Researcher: An arginine stands out on one helix of this site, among histidines, tyrosines and leucines. The target is a globin-sensor domain-containing protein from Maricaulis, possibly just one domain of it, and the design is a 66-residue minibinder.

Target sequence: MNDEARSLQREFFRIDEDVIDRVQHLKSRLMKYAETALETVFDHLIGNPDVAHYFEITDNITYLRAGMLAHCDELFSARFDEHYYEATEGMGERHAKLEFPAHVYTAAYSNMFARIVELAMADRRSFKTDDITALSRITHYDIELSMGAFYRHIMDKRAALSSDAQKIRHLVD

Starting binder: MNIEELTDEELDKLIIEVFFYLNFHSMVIFKSADKSNYKYYKKLDKALDKLLDALLEEEKKRKEKK

The two are predicted to dock like this:
Amino acid sequence: MNDEARSLQREFFRIDEDVIDRVQHLKSRLMKYAETALETVFDHLIGNPDVAHYFEITDNITYLRAGMLAHCDELFSARFDEHYYEATEGMGERHAKLEFPAHVYTAAYSNMFARIVELAMADRRSFKTDDITALSRITHYDIELSMGAFYRHIMDKRAALSSDAQKIRHLVD
Amino acid sequence: MNIEELTDEELDKLIIEVFFYLNFHSMVIFKSADKSNYKYYKKLDKALDKLLDALLEEEKKRKEKK
Repeated sequence: MNDEARSLQREFFRIDEDVIDRVQHLKSRLMKYAETALETVFDHLIGNPDVAHYFEITDNITYLRAGMLAHCDELFSARFDEHYYEATEGMGERHAKLEFPAHVYTAAYSNMFARIVELAMADRRSFKTDDITALSRITHYDIELSMGAFYRHIMDKRAALSSDAQKIRHLVD
Repeated sequence: MNIEELTDEELDKLIIEVFFYLNFHSMVIFKSADKSNYKYYKKLDKALDKLLDALLEEEKKRKEKK
């Protein structure tokens, strides 16, 4: 996706300069909430029998924790630069390659966001409506990017298989 | 070294480890690289993607033979 298409998509998500400035102002607080929220995400993932095997062999939790925090750092920087897009879309594509359950991916993301909101609202300097809506806009854009790459990989694989089936059928006929 | 020499168990474990390390590399190591190392780490990131693809292709081949 080129820079113009990315800019149009951000506009459709209503991510303007006010949203960007607001998230950047809140970044240090958002990162602290994210660190705490990861505990809930890890408990959910480790306890899910559909994905528990990903955590058998190594301290993959250490890599996952560092990666998720770095992803949050990129997102809450609100730079939306080429590294952000490549890393975020690459993550989605790799999950599709492994046939990772899409519903577990989205549920973990949703649980993390919900926990961040709970912490932000419980703080003595609680978030206001515009803070929550800004966070909502960027997090939904973020999950759309990774799941968009996930879905594109699945659709490309199906198209390649359909093309191969047609070639084989043509040779038999 | 040939991927084909791995046992089924070794192959499955390596796929998962490369997957986690690649995500970690993309988000953490590549991001933290200074400008002089950026091009190198971008190439390494792509090389790790190719490794994951090769491991997954070998897994697919083994499933098709069974």

Modeller: That arginine is target R94, and both binder helices reach it. Every structure and outcome here is a model's prediction, untested by experiment. Each trial makes a substitution in the incumbent, the best design so far.

Researcher: Is L52D expected to keep, gain or lose binding?

Modeller: Likely to keep it. Binder L52, on helix 2, rests against target R94 and L98, while aspartate only grazes target K97. A negative charge near those basic residues may offset the lost packing. The starting design remains the incumbent.

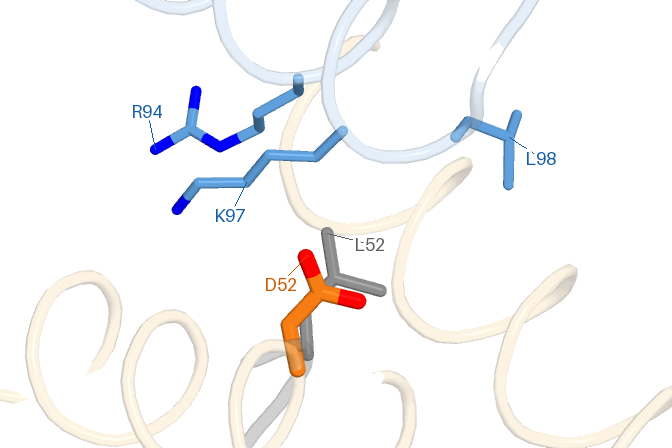
L52D beside target R94, K97 and L98, with the old side chain gray, the new one orange and target residues blue. The close-ups each come from a single predicted structure, whose polar contacts are dashed; the text counts only contacts that most of the models share.

Researcher: Is the binder improved by D49F?

Modeller: It appears not; predicted binding worsens sharply. Binder D49, also on helix 2, forms a salt bridge with target R94. Phenylalanine yields no reliable pose to inspect, but trading that charge pair for a bulky neutral ring is a plausible cause.

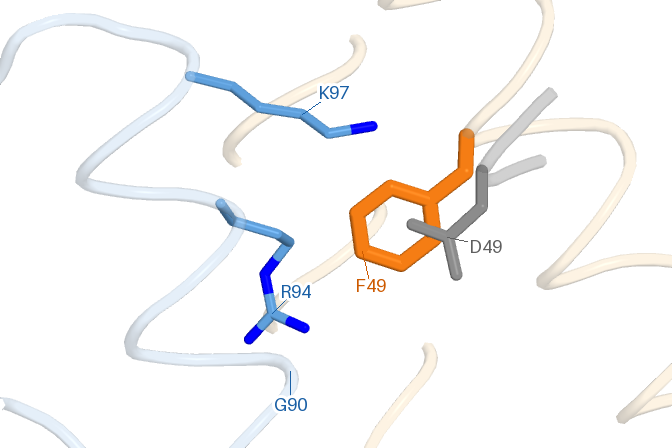
D49F with target G90, R94 and K97.

Researcher: Classify the effect of F19Y on binding as increased, decreased or unchanged.

Modeller: Decreased, in the prediction. Binder F19, on helix 1, lies against target R94, H95 and L98. Tyrosine keeps those neighbors and hydrogen-bonds to H95, while binder D45 gains a salt bridge to R94. The contacts alone don't explain the decline, though stripping water from the hydroxyl may cost more than its bond repays.

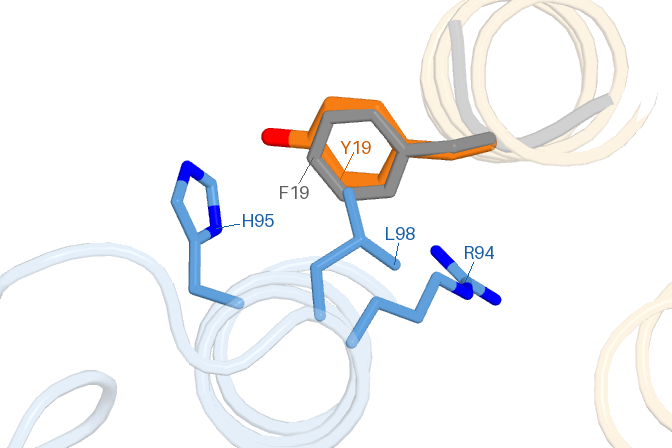
F19Y with target R94, H95 and L98.

Researcher: Should I16V keep, gain or lose binding?

Modeller: It is expected to keep it. Binder I16, on helix 1, touches target Y54, and so does valine. The shorter branched side chain seems sufficient for that hydrophobic contact.

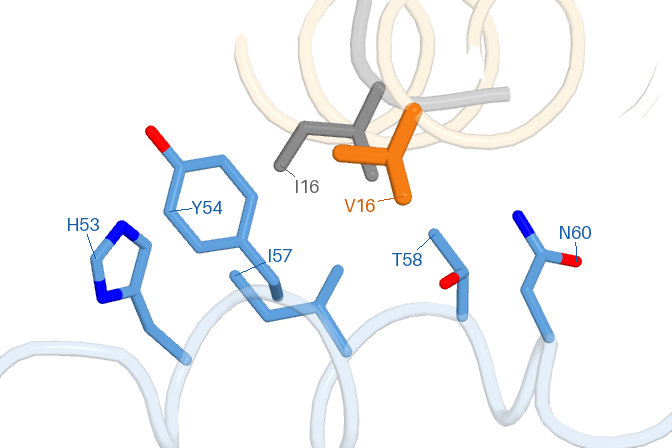
I16V near target Y54, I57 and N60.

Researcher: Does I16W improve the binder?

Modeller: Apparently not; predicted binding hardly changes. Tryptophan extends beyond target Y54 to I57, L98 and F100, and binder N23, F24 and S26 pick up contacts, but binder F20 loses Y54. Position 16 seems tolerant of size, with no net reward for covering more surface. The incumbent stands.

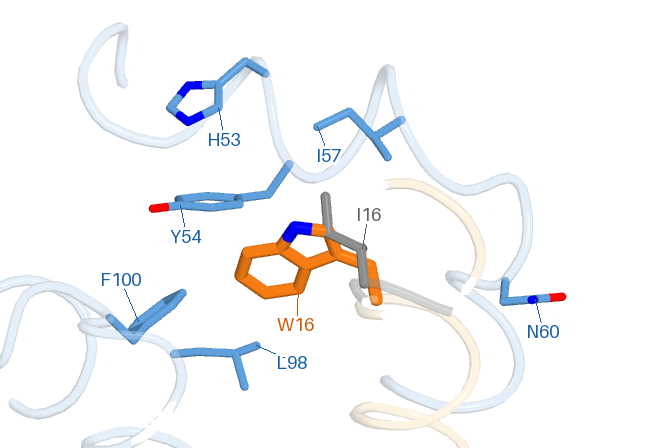
I16W with target Y54, I57, L98 and F100.

Researcher: How would you classify Y21M?

Modeller: Predicted binding is essentially unchanged. Methionine takes over the helix 1 tyrosine's contact with target Y63, so an aromatic ring appears unnecessary here. Binder F24 also reaches target G67, and binder M27 reaches target A70, without evident benefit.

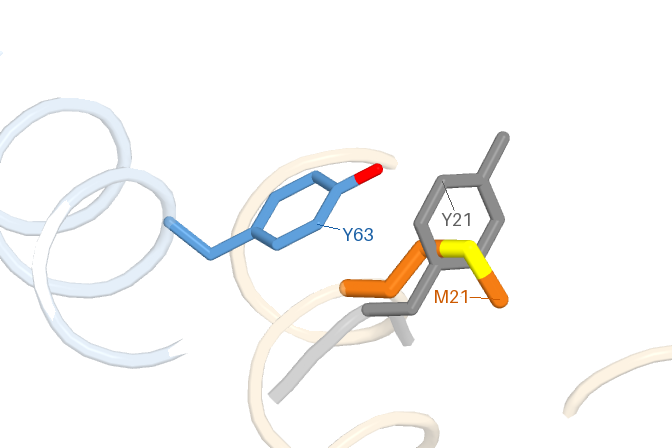
Y21M beside target Y63.

Researcher: Does F30G keep, gain or lose binding?

Modeller: It is likely to gain. Binder F30, on helix 1, leans on target H83, which glycine scarcely brushes. Meanwhile binder F24 meets target G67, binder S26 meets target A87, and binder M27 meets target A70. Removing the ring may let the helix settle better, although these contacts also arose in neutral trials and cannot be the whole explanation. F30G is carried forward in the new incumbent.

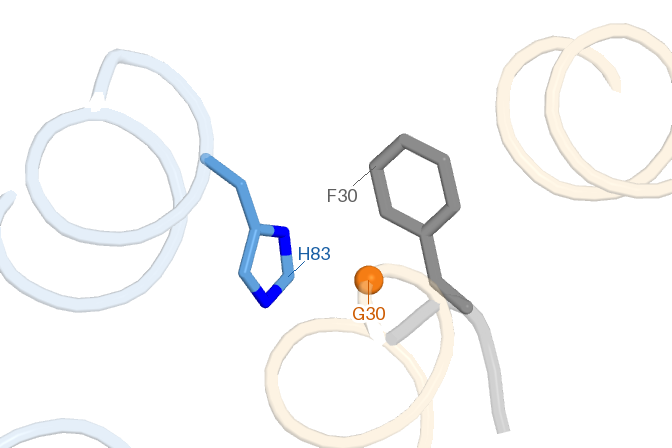
F30G beside target H83, with the old binder laid onto the new pose.

Researcher: Is that incumbent improved by L52A?

Modeller: It appears not; modelled binding falls steeply. Alanine gives up the leucine's hold on target R94 and L98 and finds no lasting partner. Binder S26 also loses target A87, and binder M27 loses a backbone hydrogen bond to target H83. Aspartate was tolerated here, albeit before F30G, so perhaps either hydrophobic bulk or a complementary charge will serve, and alanine offers neither.

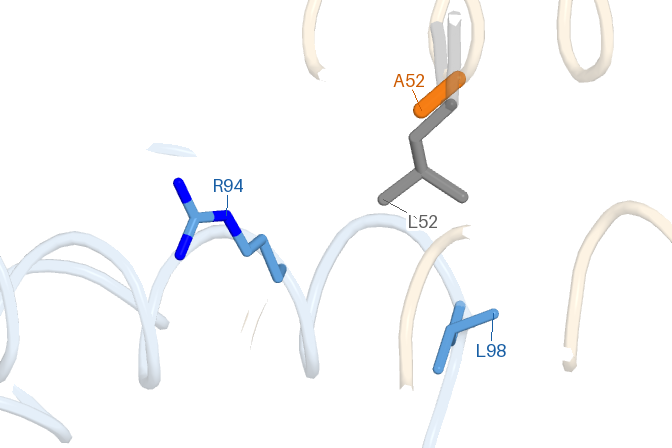
L52A with target R94 and L98.

Researcher: Is binding increased, decreased or unchanged with F24I?

Modeller: Decreased, as computed. Binder F24, on helix 1, spans target Y63, A66 and G67, while isoleucine reaches only Y63. Binder F20 gains contact with Y63 as binder Y21 loses it. Alanine and glycine leave a shallow patch on the target helix, which a flat ring probably covers better than a branched chain.

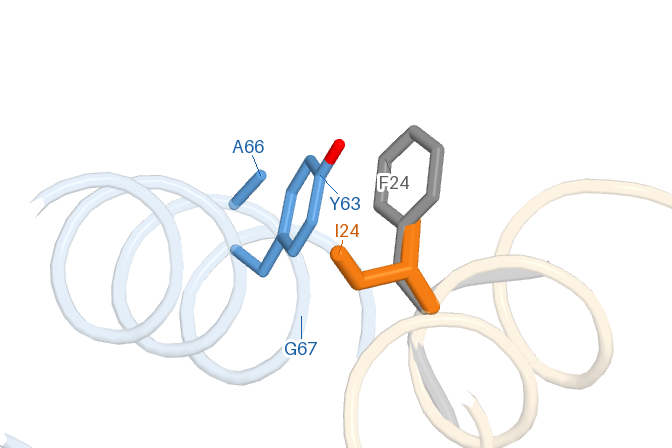
F24I with target Y63, A66 and G67.

Researcher: Would F19E keep, gain or lose binding?

Modeller: It is likely to lose a great deal. Glutamate stays against target R94 and L98 and hydrogen-bonds to H95, but binder L52 and L56 both lose L98, and binder F20 loses target Y54. New contacts from binder I16, E17 and N23 don't make up for it. Despite the nearby arginine, this spot seems to prefer a nonpolar ring, consistent with the tyrosine result.

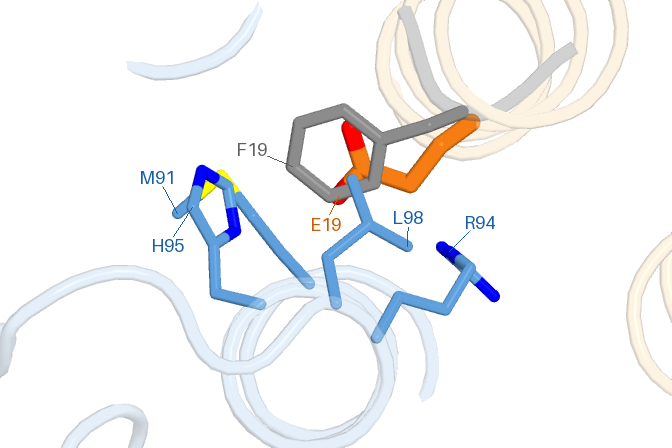
F19E with target M91, R94, H95 and L98.

Researcher: Is L22I an improvement?

Modeller: It appears not; the prediction stays about level. Leucine and isoleucine both sit against target R94 from binder helix 1. Their similar nonpolar bulk presumably matters more than where they branch. The incumbent keeps its leucine.

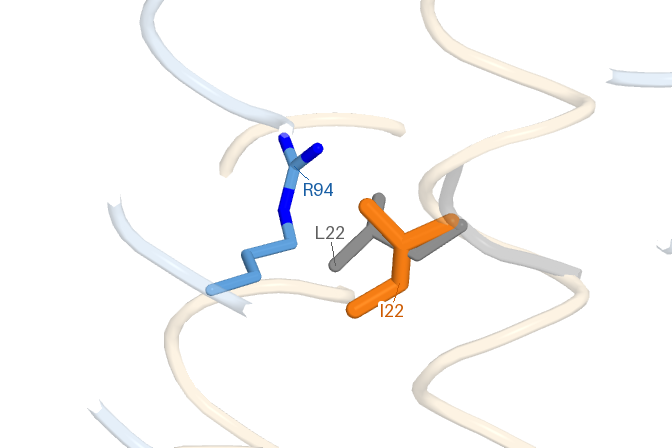
L22I beside target R94.

Researcher: Classify the effect of S26E.

Modeller: Predicted binding is greatly decreased. Binder S26, on helix 1, touches target A87 and hydrogen-bonds to R94. Glutamate keeps A87 and forms a salt bridge with R94, but binder D45 loses its own bridge to that arginine. Binder M27 also loses target A70 and the backbone bond to H83. The longer side chain may crowd a close approach and compete with an acid already in place.

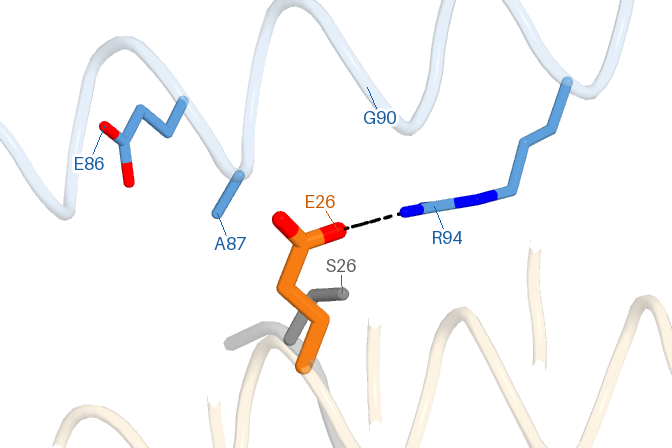
S26E with target E86, A87, G90 and R94.

Researcher: Is L56M expected to keep, gain or lose binding?

Modeller: Likely to lose. Binder L56, on helix 2, contacts target K97 and L98. Methionine retains only L98, and binder L52 slips away from that same residue. Leucine's branched shape may hold this hydrophobic cluster together better than a flexible chain does.

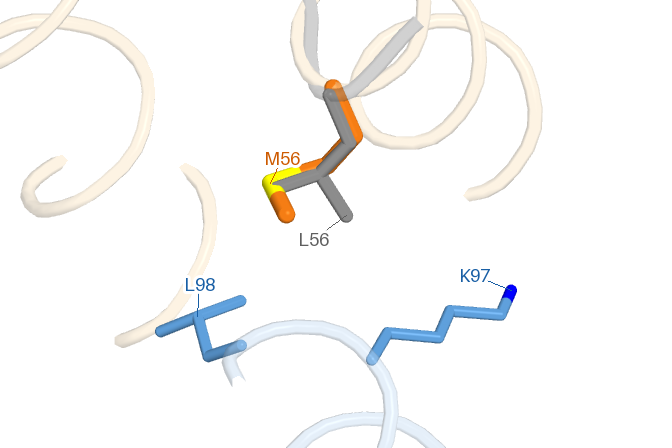
L56M with target K97 and L98.

Researcher: Does D53K make a better binder?

Modeller: It appears not; predicted binding is much weaker. The helix 2 aspartate forms a salt bridge with target K97, whereas lysine has no stable contact. The pairings of binder D45 with target R94 and binder S26 with target A87 disappear too. Reversing the charge probably turns attraction into repulsion along this basic stretch.

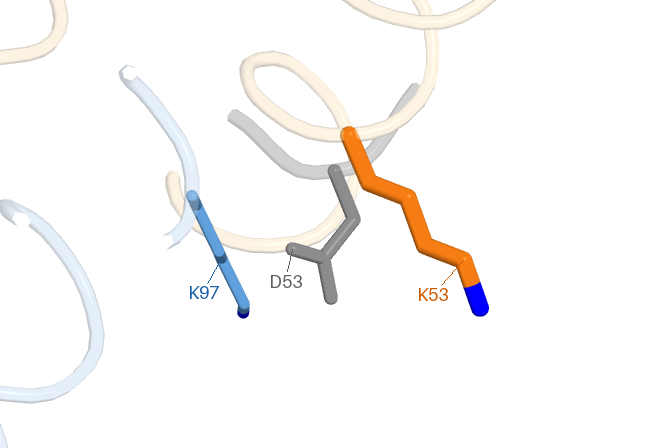
D53K beside target K97.

Researcher: Which way do you classify N23K?

Modeller: Decreased, by prediction. Binder N23, on helix 1, hydrogen-bonds to target R94. Lysine instead touches target L64 and bonds to H95. Binder S26 loses both R94 and A87, and binder F24 loses target G67, though binder F20 and I29 gain contacts. The new bond seems a poor exchange for the network around the arginine.

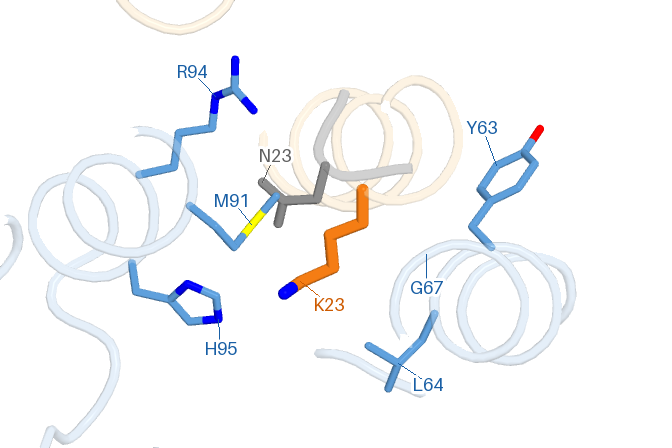
N23K with target L64, R94 and H95.

Researcher: Should N23S keep, gain or lose binding?

Modeller: A large loss is likely. Serine touches target M91 but makes no hydrogen bond to R94, and binder S26 again loses target A87. Together with lysine, this suggests that asparagine's amide has the reach and chemistry to engage the arginine, and that polarity alone is insufficient.

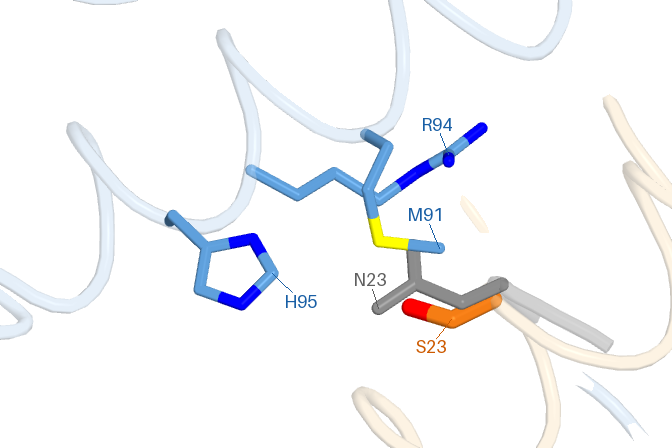
N23S with target M91, R94 and H95.

Researcher: Is the incumbent improved by F19Q?

Modeller: It appears not; computed binding deteriorates severely. Where phenylalanine nestles among target R94, H95 and L98, glutamine gives no trustworthy pose. Since glutamine is neutral, charge was probably not glutamate's only problem. Both lack the ring, and tyrosine, which keeps it, suffers less.

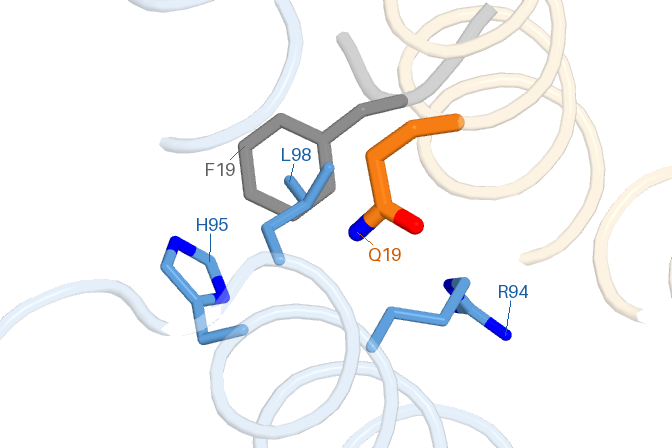
F19Q with target R94, H95 and L98.

Researcher: Classify F24Y as increasing, decreasing or not changing binding.

Modeller: Predicted binding is increased. Tyrosine preserves the ring's coverage of target Y63, A66 and G67, which isoleucine could not. Binder E17 gains a hydrogen bond to target T58, and binder F20 shifts toward target Y63, leaving Y54, F55 and N60. No hydrogen bond appears for the hydroxyl itself, so the benefit may come from that resettling of helix 1. F24Y joins the incumbent.

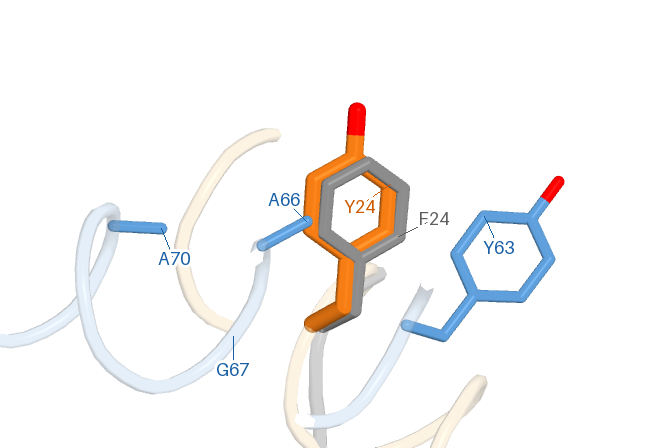
F24Y with target Y63, A66, G67 and A70.

Researcher: Which design is best overall?

Modeller: F30G+F24Y, which is predicted to be far better than the start and has a confidently modelled interface.

Final binder: MNIEELTDEELDKLIIEVFFYLNYHSMVIGKSADKSNYKYYKKLDKALDKLLDALLEEEKKRKEKK

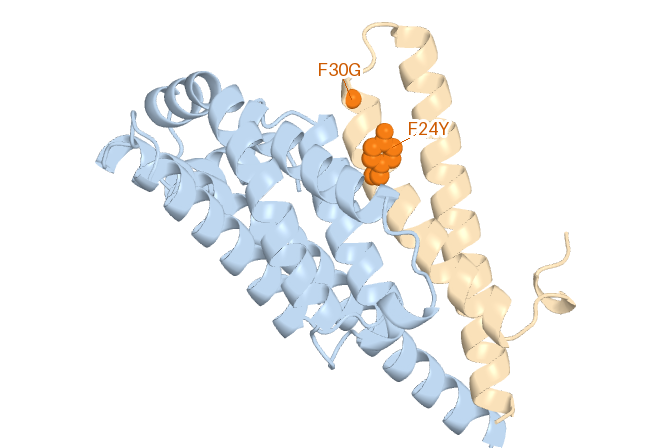
The whole final complex, with the target pale blue, the binder pale orange and the changed positions, F30G+F24Y, as orange spheres.

Researcher: What does this target want from a binder?

Modeller: The predictions favor a binder built around target R94, with N23 and a small S26 hydrogen-bonding to it and D45 and D49 supplying negative charge. Binder D53 should stay acidic opposite target K97. Beside these, binder F19, L52 and L56 form a hydrophobic cluster around target L98, although aspartate at 52 was tolerated in the starting design.

Across target Y63, A66 and G67, they favor an aromatic ring at binder position 24, with tyrosine the best tried. Near target H83, glycine at binder position 30 is preferred to phenylalanine. Binder positions 16, 21 and 22 accept the other hydrophobic side chains tried.

They disfavor polar groups at binder position 19, lysine or serine at 23, isoleucine at 24, glutamate at 26, alanine at 52, methionine at 56, and replacing the acids at 49 and 53 with a ring or a positive charge. A new hydrogen bond or salt bridge is not expected to help when it displaces the contacts already gathered around target R94 and L98.